The target is a GTP-binding protein from Paramecium.

Target sequence: MGNPFSKFIYKKTPQILLIGLDAVGKTTILNQLKLGKVENFFTGIGYQQKKLLTKSFDIITWNIEGPSGLRLLWRHFYEKSQALILVLDLTNQERLIEIKEWLEKYLIDNKLNRLPLLIYVNKIDLVQINLNQLNSELMFEKFSNNFLIQPCCAITREGLEDGITWILQQIK

Starting binder sequence: QPPSELRVEFDPERDELTVDMRGADDPEERERHRRSLEEPAETMDSIVADPELREVSEPDRRALRQLRSGLRAVLARLDALRQ

In silico complex, binder last:
Amino acid sequence: MGNPFSKFIYKKTPQILLIGLDAVGKTTILNQLKLGKVENFFTGIGYQQKKLLTKSFDIITWNIEGPSGLRLLWRHFYEKSQALILVLDLTNQERLIEIKEWLEKYLIDNKLNRLPLLIYVNKIDLVQINLNQLNSELMFEKFSNNFLIQPCCAITREGLEDGITWILQQIK
Amino acid sequence: QPPSELRVEFDPERDELTVDMRGADDPEERERHRRSLEEPAETMDSIVADPELREVSEPDRRALRQLRSGLRAVLARLDALRQ
């Protein structure tokens, strides 16, 4: 039987888009935040989502597999997002070039640079990170007027709560 | 790896949408599942109405329309259960 909550809030839950290249720890971060349940949404057409659903906000990451056709429609997958979380893994410096190209193509071209941007720099247990050098190479000011660089280790949860606290303050 | 409490799989070749809602007897969990389906259904509505859909291949266009129809049918059934 359906059970409407007697104190049900009708406002849509704010959405945060979680982005990053593969294998940087996005799924681990979702699970380790421990703020709600992680659900999977799979389709046979190359569209997949993972969602962390909470009482006050959702974090959505998605992957559109396959060729160019669905990329023309990417704006439909992110236009309701009110903030961005970018996950970086700096154990491979060659990926910095790929990340920069990705940021320029997808954030600026799609006008997502207006959103608050939390940047998790994951895997701090594996690499010494120079945050000033990282910012000088990627120039995050180019991609957001309001950003925070947060070192973290998704496995141990170090830094995760600080980042979430900050980004939630930005989407009020 | 334990599966999520909601699993949605669409097979476009068979026009078959499978929805597995574990914990659906609990109204709070059922509403959470409903919310999780509403966002992709709204996204599919926007995609199917977009003129740029013509730039997507015919098999993919058909699959997107079928997924939209299936998601909306599941949501309509969930809405009926709430009454």
């Amino acid at each position: 039987m359906g059970n409407p909550f007697s104190k049900f809030i009708y406002k849509k839950t704010p959405q945060i888009l979680l982005i990053g290249l593969d294998a940087v720890g996005k799924t681990t971060i979702l699970n380790q935040l421990k703020l709600g349940k992680v659900e999977n949404f799979f389709t046979g057409i190359g569209y997949q989502q993972k969602k962390l659903l909470t009482k006050s906000f959702d974090i959505i990451t998605w992957n559109i597999e396959g060729p160019s056709g669905l990329r023309l429609l990417w704006r439909h997958f992110y236009e309701k997002s009110q903030a961005l979380i970018l996950v970086l893994d700096l154990t491979n410096q060659e990926r910095l070039i790929e990340i920069k190209e990705w940021l320029e193509k997808y954030l600026i071209d799609n006008k997502l640079n207006r959103l608050p941007l939390l940047i998790y720099v994951n895997k701090i247990d594996l690499v010494q990170i120079n945050l000033n050098q990282l910012n000088s190479e990627l120039m995050f000011e180019k991609f957001s007027n309001n950003f925070l660089i947060q070192p973290c280790c998704a496995i141990t949860r170090e830094g995760l709560e600080d980042g979430i606290t900050w980004i939630l303050q930005q989407i009020k | 790896q334990p599966p999520s409490e909601l699993r949605v799989e669409f097979d476009p070749e068979r026009d078959e949408l499978t929805v597995d809602m574990r914990g659906a007897d609990d109204p709070e969990e059922r509403e959470r599942h409903r919310r999780s389906l509403e966002e992709p259904a709204e996204t599919m509505d926007s995609i199917v109405a977009d003129p740029e859909l013509r730039e997507v291949s015919e098999p993919d266009r058909r699959a997107l329309r079928q997924l939209r129809s299936g998601l909306r049918a599941v949501l309509a059934r969930l809405d009926a259960l709430r009454q």

Both the structures and the binding effects described here were computed, not measured.

The first variant made three swaps on the binder: E to N at position 31, E to H at position 55 and L to E at position 64. E31, in helix 1, had no lasting contact with the target. E55, in helix 2, lay against target L72, and L64, in helix 3, sat against target I45. Our model estimated that the trio diminished binding, by a plain margin, so the starting design stayed the current lead. The model gave no trustworthy pose, so there are no new contacts to read. Putting a charged side chain where L64 met a greasy I45 is a plausible cost, but the three swaps were never separated.

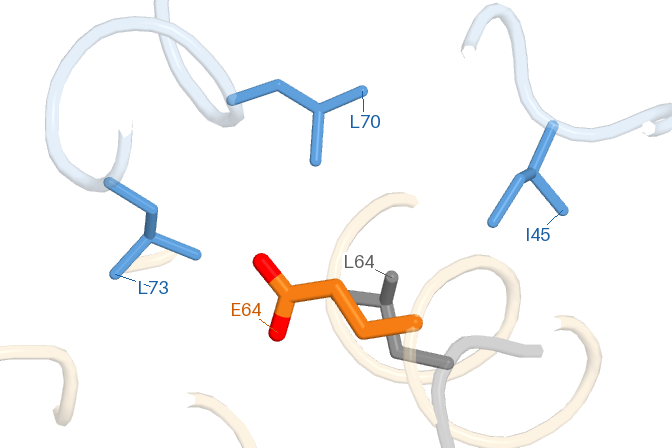
Close-up of L64E laid onto the earlier design's pose, near target I45, L70 and L73, with the old side chain in gray, the new one in orange and the target in blue. Only one of the repeated predictions is pictured each time, with dashes for its possible hydrogen bonds; a bond that most other predictions lack is treated as absent in the text.

Next came R to W at position 7, P to Y at position 40 and M to Q at position 44. R7, in strand 1, only grazed target N40 and F42. In helix 1, P40 rested on target F41, and M44 on target Y47 and F77. Looking at these swaps together, the predicted binding verdict is strongly favorable, and all three were carried forward. W7 now lay against N40 and F42, Y40 reached F41, Q49 and W62, and Q44 hydrogen-bonded to Y47. The larger aromatic side chains probably cover more of the target, though the credit can't be divided among the three.

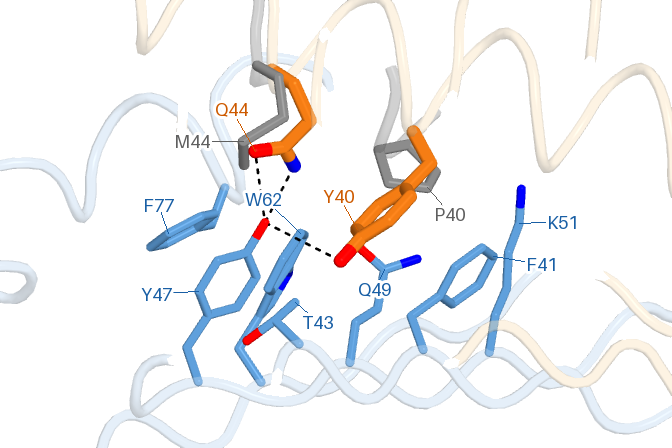
Close-up of P40Y and M44Q, with target F41, T43, Y47, Q49, K51, W62 and F77.

The next variant changed only R to Q at position 32, in helix 1. R32 touched target L53, hydrogen-bonded to the backbone of T54 and formed a salt bridge with D58. R32Q on the binder: predicted binding flat vs. the running best, so R32 stayed. Q32 swapped those contacts for a hydrogen bond to target K37, while binder E52 picked up a salt bridge with R75. These changes may roughly cancel.

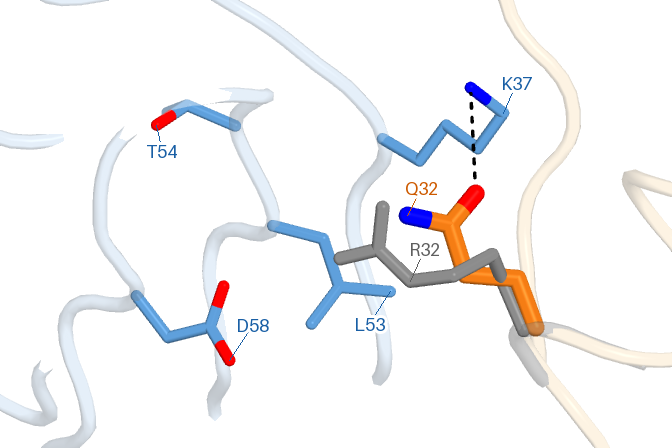
Close-up of R32Q, with target K37, L53, T54 and D58.

Then came E to Y at position 29, S to D at position 69 and L to A at position 81. E29, in helix 1, paired with target K37 through a salt bridge. S69 and L81, both in helix 3, had no lasting target contact. In terms of binding the target, these swaps presumably make the binder superior to the current lead, by a plain margin, and they became part of it. Y29 gave up the salt bridge but lay against K37 and L53, while D69 and A81 still touched nothing. The broad aromatic ring may suit that spot, but no variant tested it alone.

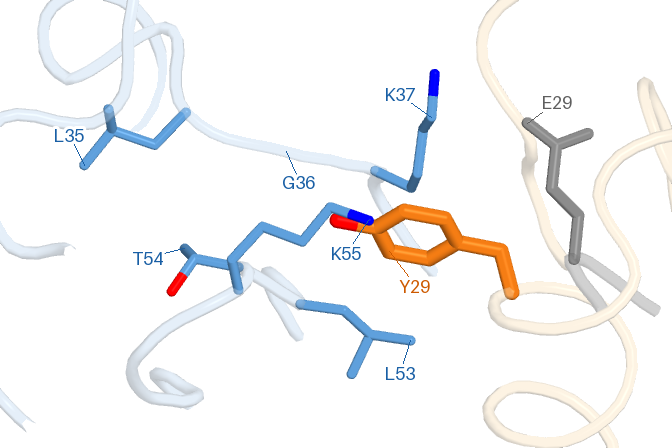
Close-up of E29Y, with target L35, G36, K37, L53, T54 and K55.

The following variant carried E to L at position 9, Q to R at position 44 and E to Y at position 52. E9, in strand 1, skimmed target F42; Q44 hydrogen-bonded to target Y47; E52, in helix 2, skimmed target L72. Our model estimated that this combination greatly diminished binding, and the lead was kept. It also failed to settle on a reliable pose, so the contacts can't explain the drop or say which swap caused it.

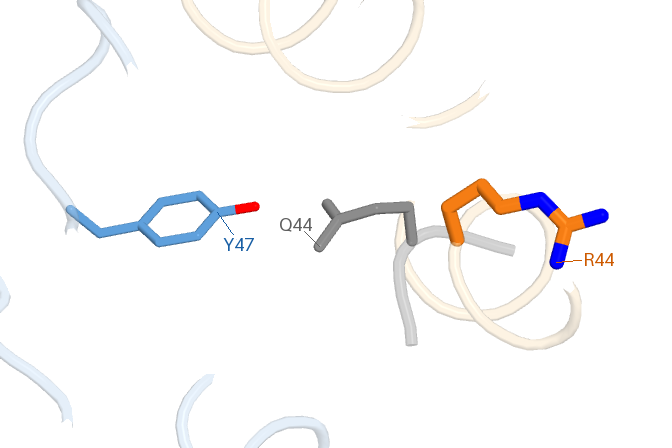
Close-up of Q44R laid onto the earlier design's pose, with target Y47.

H to F at position 33, in helix 1, was tried alone. H33 touched target E39 and hydrogen-bonded to it. Looking at H33F, the predicted binding verdict is neutral, and H33 was retained. F33 still lay against E39 and added contact with L53, but it can't make the hydrogen bond. Greasy contact gained may have offset polar contact lost.

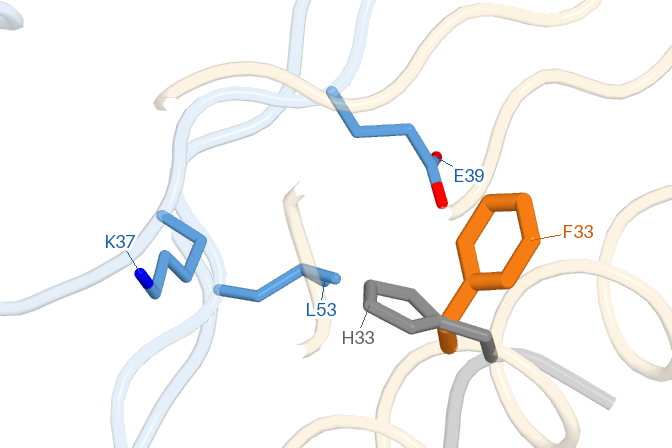
Close-up of H33F, with target K37, E39 and L53.

Another single swap followed: E to G at position 39, in helix 1, where the binder's E39 held a salt bridge with target K51. E39G on the binder: predicted binding up vs. the running best, by a plain margin, so G39 joined the lead. Glycine has no side chain to replace the salt bridge and only brushed target K80. Nearby, S36 came to rest on L53 and Y40 gained a hydrogen bond to Q49. Those shifts may help, but the contacts don't clearly explain why losing a salt bridge paid off.

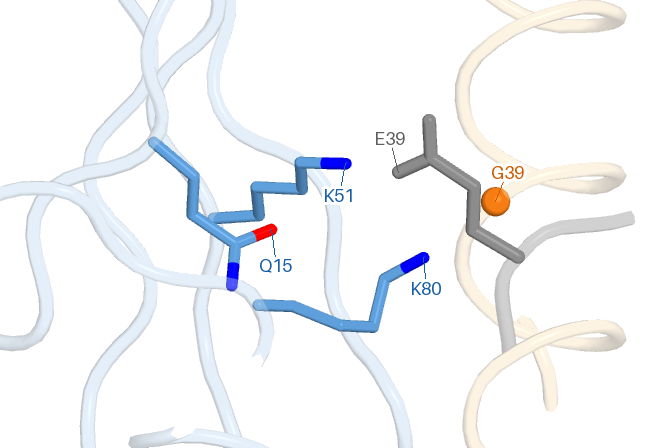
Close-up of E39G, with target Q15, K51 and K80.

Position 32 was then revisited with R to K. In the current lead, R32 hydrogen-bonded to the backbone of target T54. In terms of binding the target, R32K presumably makes the binder inferior to the current lead, by a plain margin, so the arginine stayed. Yet K32 kept that hydrogen bond and added contact with L53 and a salt bridge with D58. Binder L6 did lose its contact with F41, but the listed contacts don't account for the result.

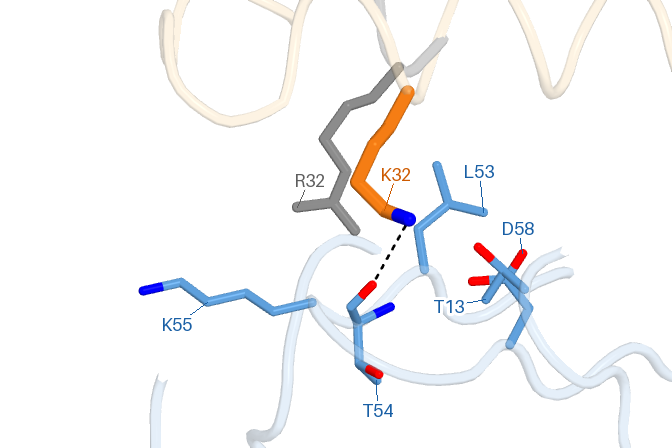
Close-up of R32K, with target T13, L53, T54, K55 and D58.

The next trio was Q to K at position 44, E to Q at position 55 and D to I at position 60. Q44 hydrogen-bonded to target Y47, E55 grazed L72, and D60, in helix 3, sat against I45 and L70. Our model estimated that these swaps greatly diminished binding, and none was kept. With no dependable pose, the cause stays open.

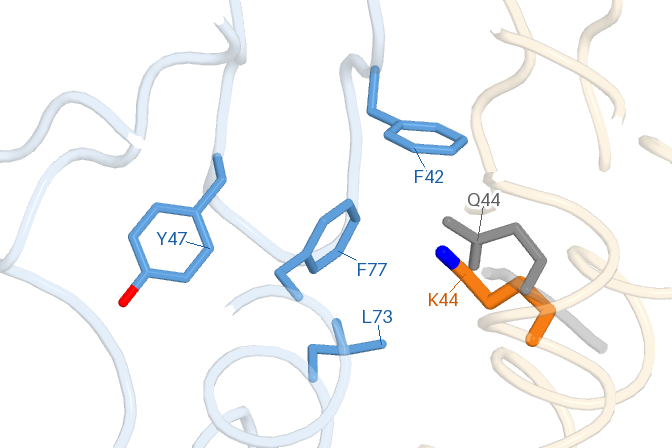
Close-up of Q44K, with target F42, Y47, L73 and F77.

W to R at position 7, H to F at position 33 and E to D at position 52 were combined next. W7 lay against target F42; H33 touched K37, E39 and L53 and hydrogen-bonded to E39; E52 formed a salt bridge with R75. Looking at the three together, the predicted binding verdict is strongly unfavorable, and the lead stood. D52 kept its salt bridge, F33 moved to F41, and R7 only grazed N40 and F41. Since H33F alone had been neutral in an earlier lead, losing the aromatic W7 is a reasonable suspect, though not an isolated one.

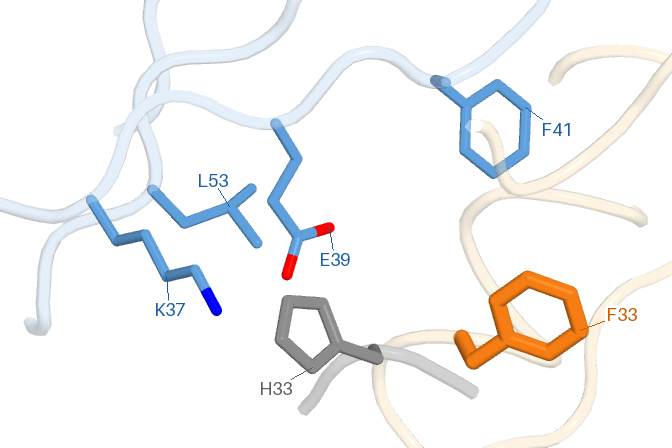
Close-up of H33F, with target K37, E39, F41 and L53.

Another variant joined R to Y at position 32, E to Y at position 52 and E to F at position 55. R32 hydrogen-bonded to the backbone of target T54, E52 held its salt bridge with R75, and E55 skimmed L72. R32Y, E52Y and E55F on the binder: predicted binding far down vs. the running best, so all three were dropped. Y32 lay on K37 and Y52 on L72, while F55 found no lasting contact. Trading charged groups for aromatic ones cost the R75 salt bridge, which may be part of the loss.

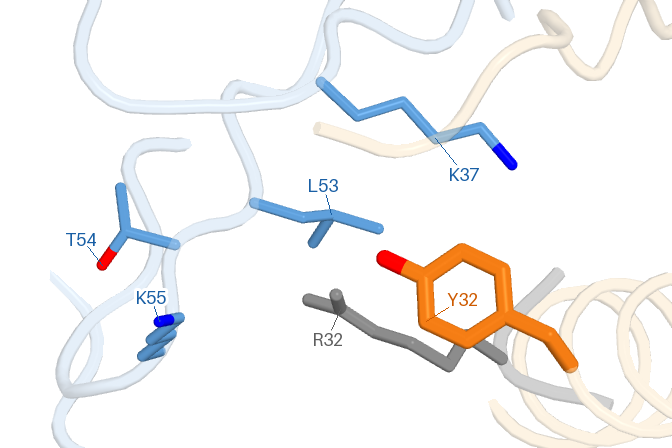
Close-up of R32Y, with target K37, L53, T54 and K55.

The next swaps were T to I at position 43, A to S at position 63 and L to M at position 64. T43, in helix 1, touched target H76, F77 and K80. In helix 3, A63 sat against I45, and L64 against I45 and L73. In terms of binding the target, this set presumably makes the binder far inferior to the current lead, which was left unchanged. I43 kept only F77, M64 kept only I45, and S63 still met I45. The lost contacts fit the drop, but don't single out a swap.

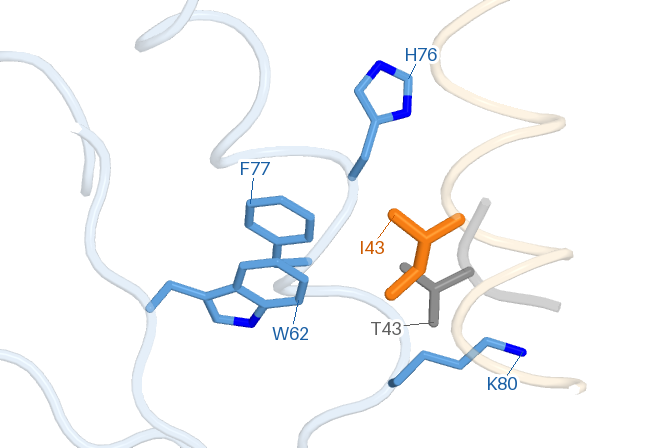
Close-up of T43I, with target W62, H76, F77 and K80.

Y to T at position 40, D to N at position 60 and A to M at position 63 came next. Y40 lay against target F41, I60 and F77 and hydrogen-bonded to Q49; D60 touched I45 and L70; A63 touched I45. Our model estimated that the trio greatly diminished binding, so the lead kept its residues. The binder moved on the target. T40 hydrogen-bonded to Q49 and K51 but lost F41, I60 and F77, N60 lost I45, and M63 met G44 and Y47 instead. Threonine's smaller size probably leaves more of the greasy surface uncovered.

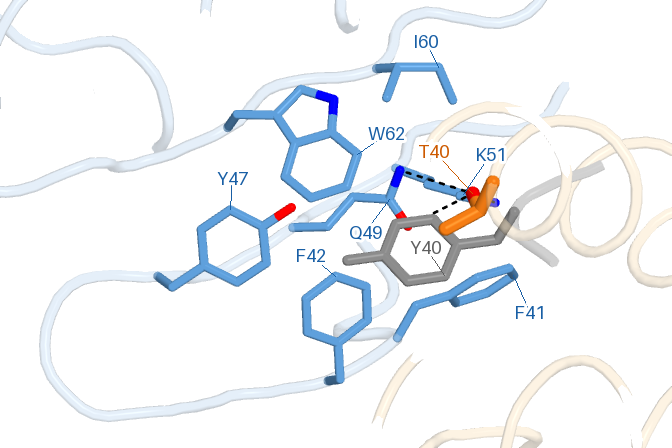
Close-up of Y40T, with target F41, F42, Y47, Q49, K51, I60 and W62.

A single swap, S to D at position 36, followed in helix 1. S36 hydrogen-bonded to target E39 and K51 and touched L53. Looking at S36D, the predicted binding verdict is strongly unfavorable, and serine remained. D36 formed a salt bridge with K51, but its negative charge also sat close to target E39 and D58. Repulsion between like charges is the likely reason.

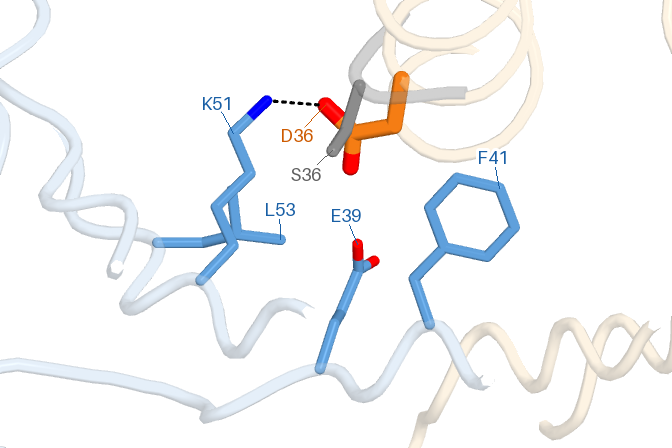
Close-up of S36D, with target E39, F41, K51 and L53.

Then Y to F at position 29, S to G at position 36 and E to S at position 55 were made together. Y29 lay against target K37, S36 had the contacts just described, and E55 only brushed L72. Y29F, S36G and E55S on the binder: predicted binding far down vs. the running best, and the lead held. F29 still covered K37 and S55 still brushed L72, but G36 lost both hydrogen bonds. That loss is the clearest change, though the swaps weren't tested apart.

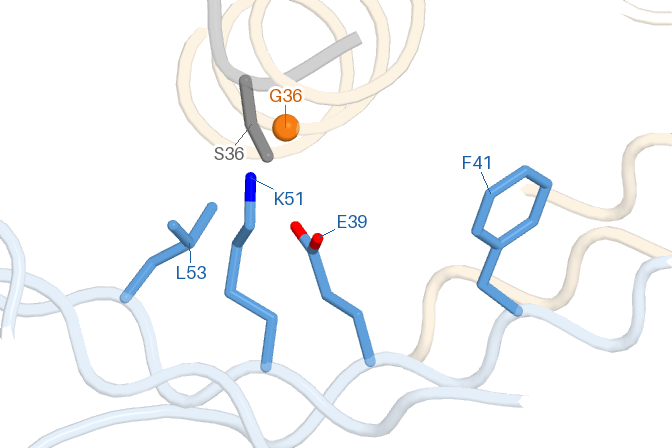
Close-up of S36G, with target E39, F41, K51 and L53.

V to Q at position 8, in strand 1, was made alone. V8 lay against target F41, and its backbone hydrogen-bonded to the backbones of N40 and F42. In terms of binding the target, V8Q presumably makes the binder inferior to the current lead, by a plain margin, so valine stayed. Q8 held no lasting contact, the binder shifted, and neighboring L6 lost its contacts with E39, N40 and F41. A polar side chain probably suits the spot beside F41 poorly.

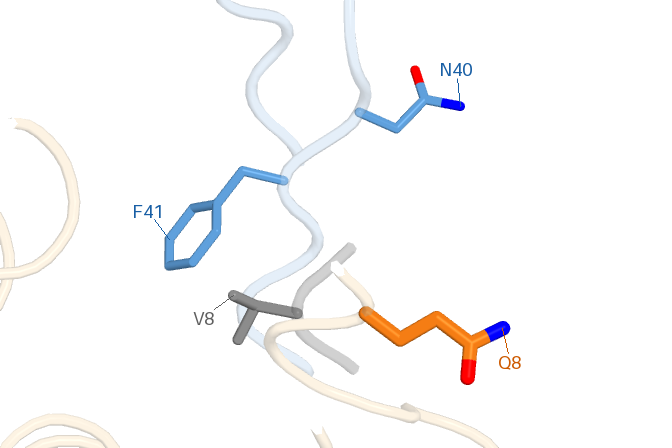
Close-up of V8Q, with target N40 and F41.

The best design overall is therefore the lead set by the E39G swap, predicted to bind far better than the start. It carries W7, Y29, G39, Y40, Q44, D69 and A81.

Best binder sequence: QPPSELWVEFDPERDELTVDMRGADDPEYRERHRRSLEGYAETQDSIVADPELREVSEPDRRALRQLRDGLRAVLARLDAARQ

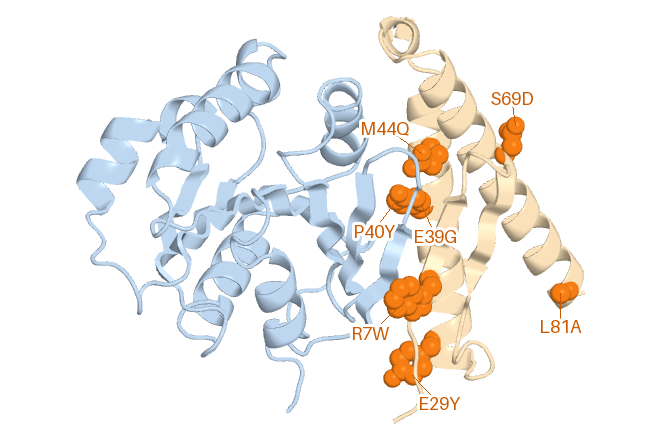
The whole final complex, with the target in pale blue, the binder in pale orange and the side chains that differ from the start as orange spheres.

For this target, the predictions favor a binder strand that pairs with the target's 38–44 stretch through its backbone, with a greasy V8 against F41. An aromatic W7 beside F42 looks helpful, though it was only tested in groups. On helix 1, they favor a small, neutral, hydrogen-bonding S36 between target E39 and K51. An added negative charge there was costly on its own, and glycine fell in a group. G39 beat glutamate in a direct test. Y29 and Y40 appear to suit their spots as broad aromatics, and Q44 as a polar partner for Y47, but those gains came in groups. Arginine at position 32 is the safer choice: lysine was worse, while glutamine was neutral in an earlier lead. H33 tolerated phenylalanine once, also in an earlier lead.

Toward the target's I45, L73, H76 and F77, the lead relies on T43, I47, A63 and L64, and changes at 43, 63 and 64 appeared only in losing groups. E52 and D50 offer negative charge to R75. Position 55 remains unresolved, since every change there came in a losing group. Above all, the predictions advise against adding negative charge near target E39 and D58, or putting polar side chains against F41.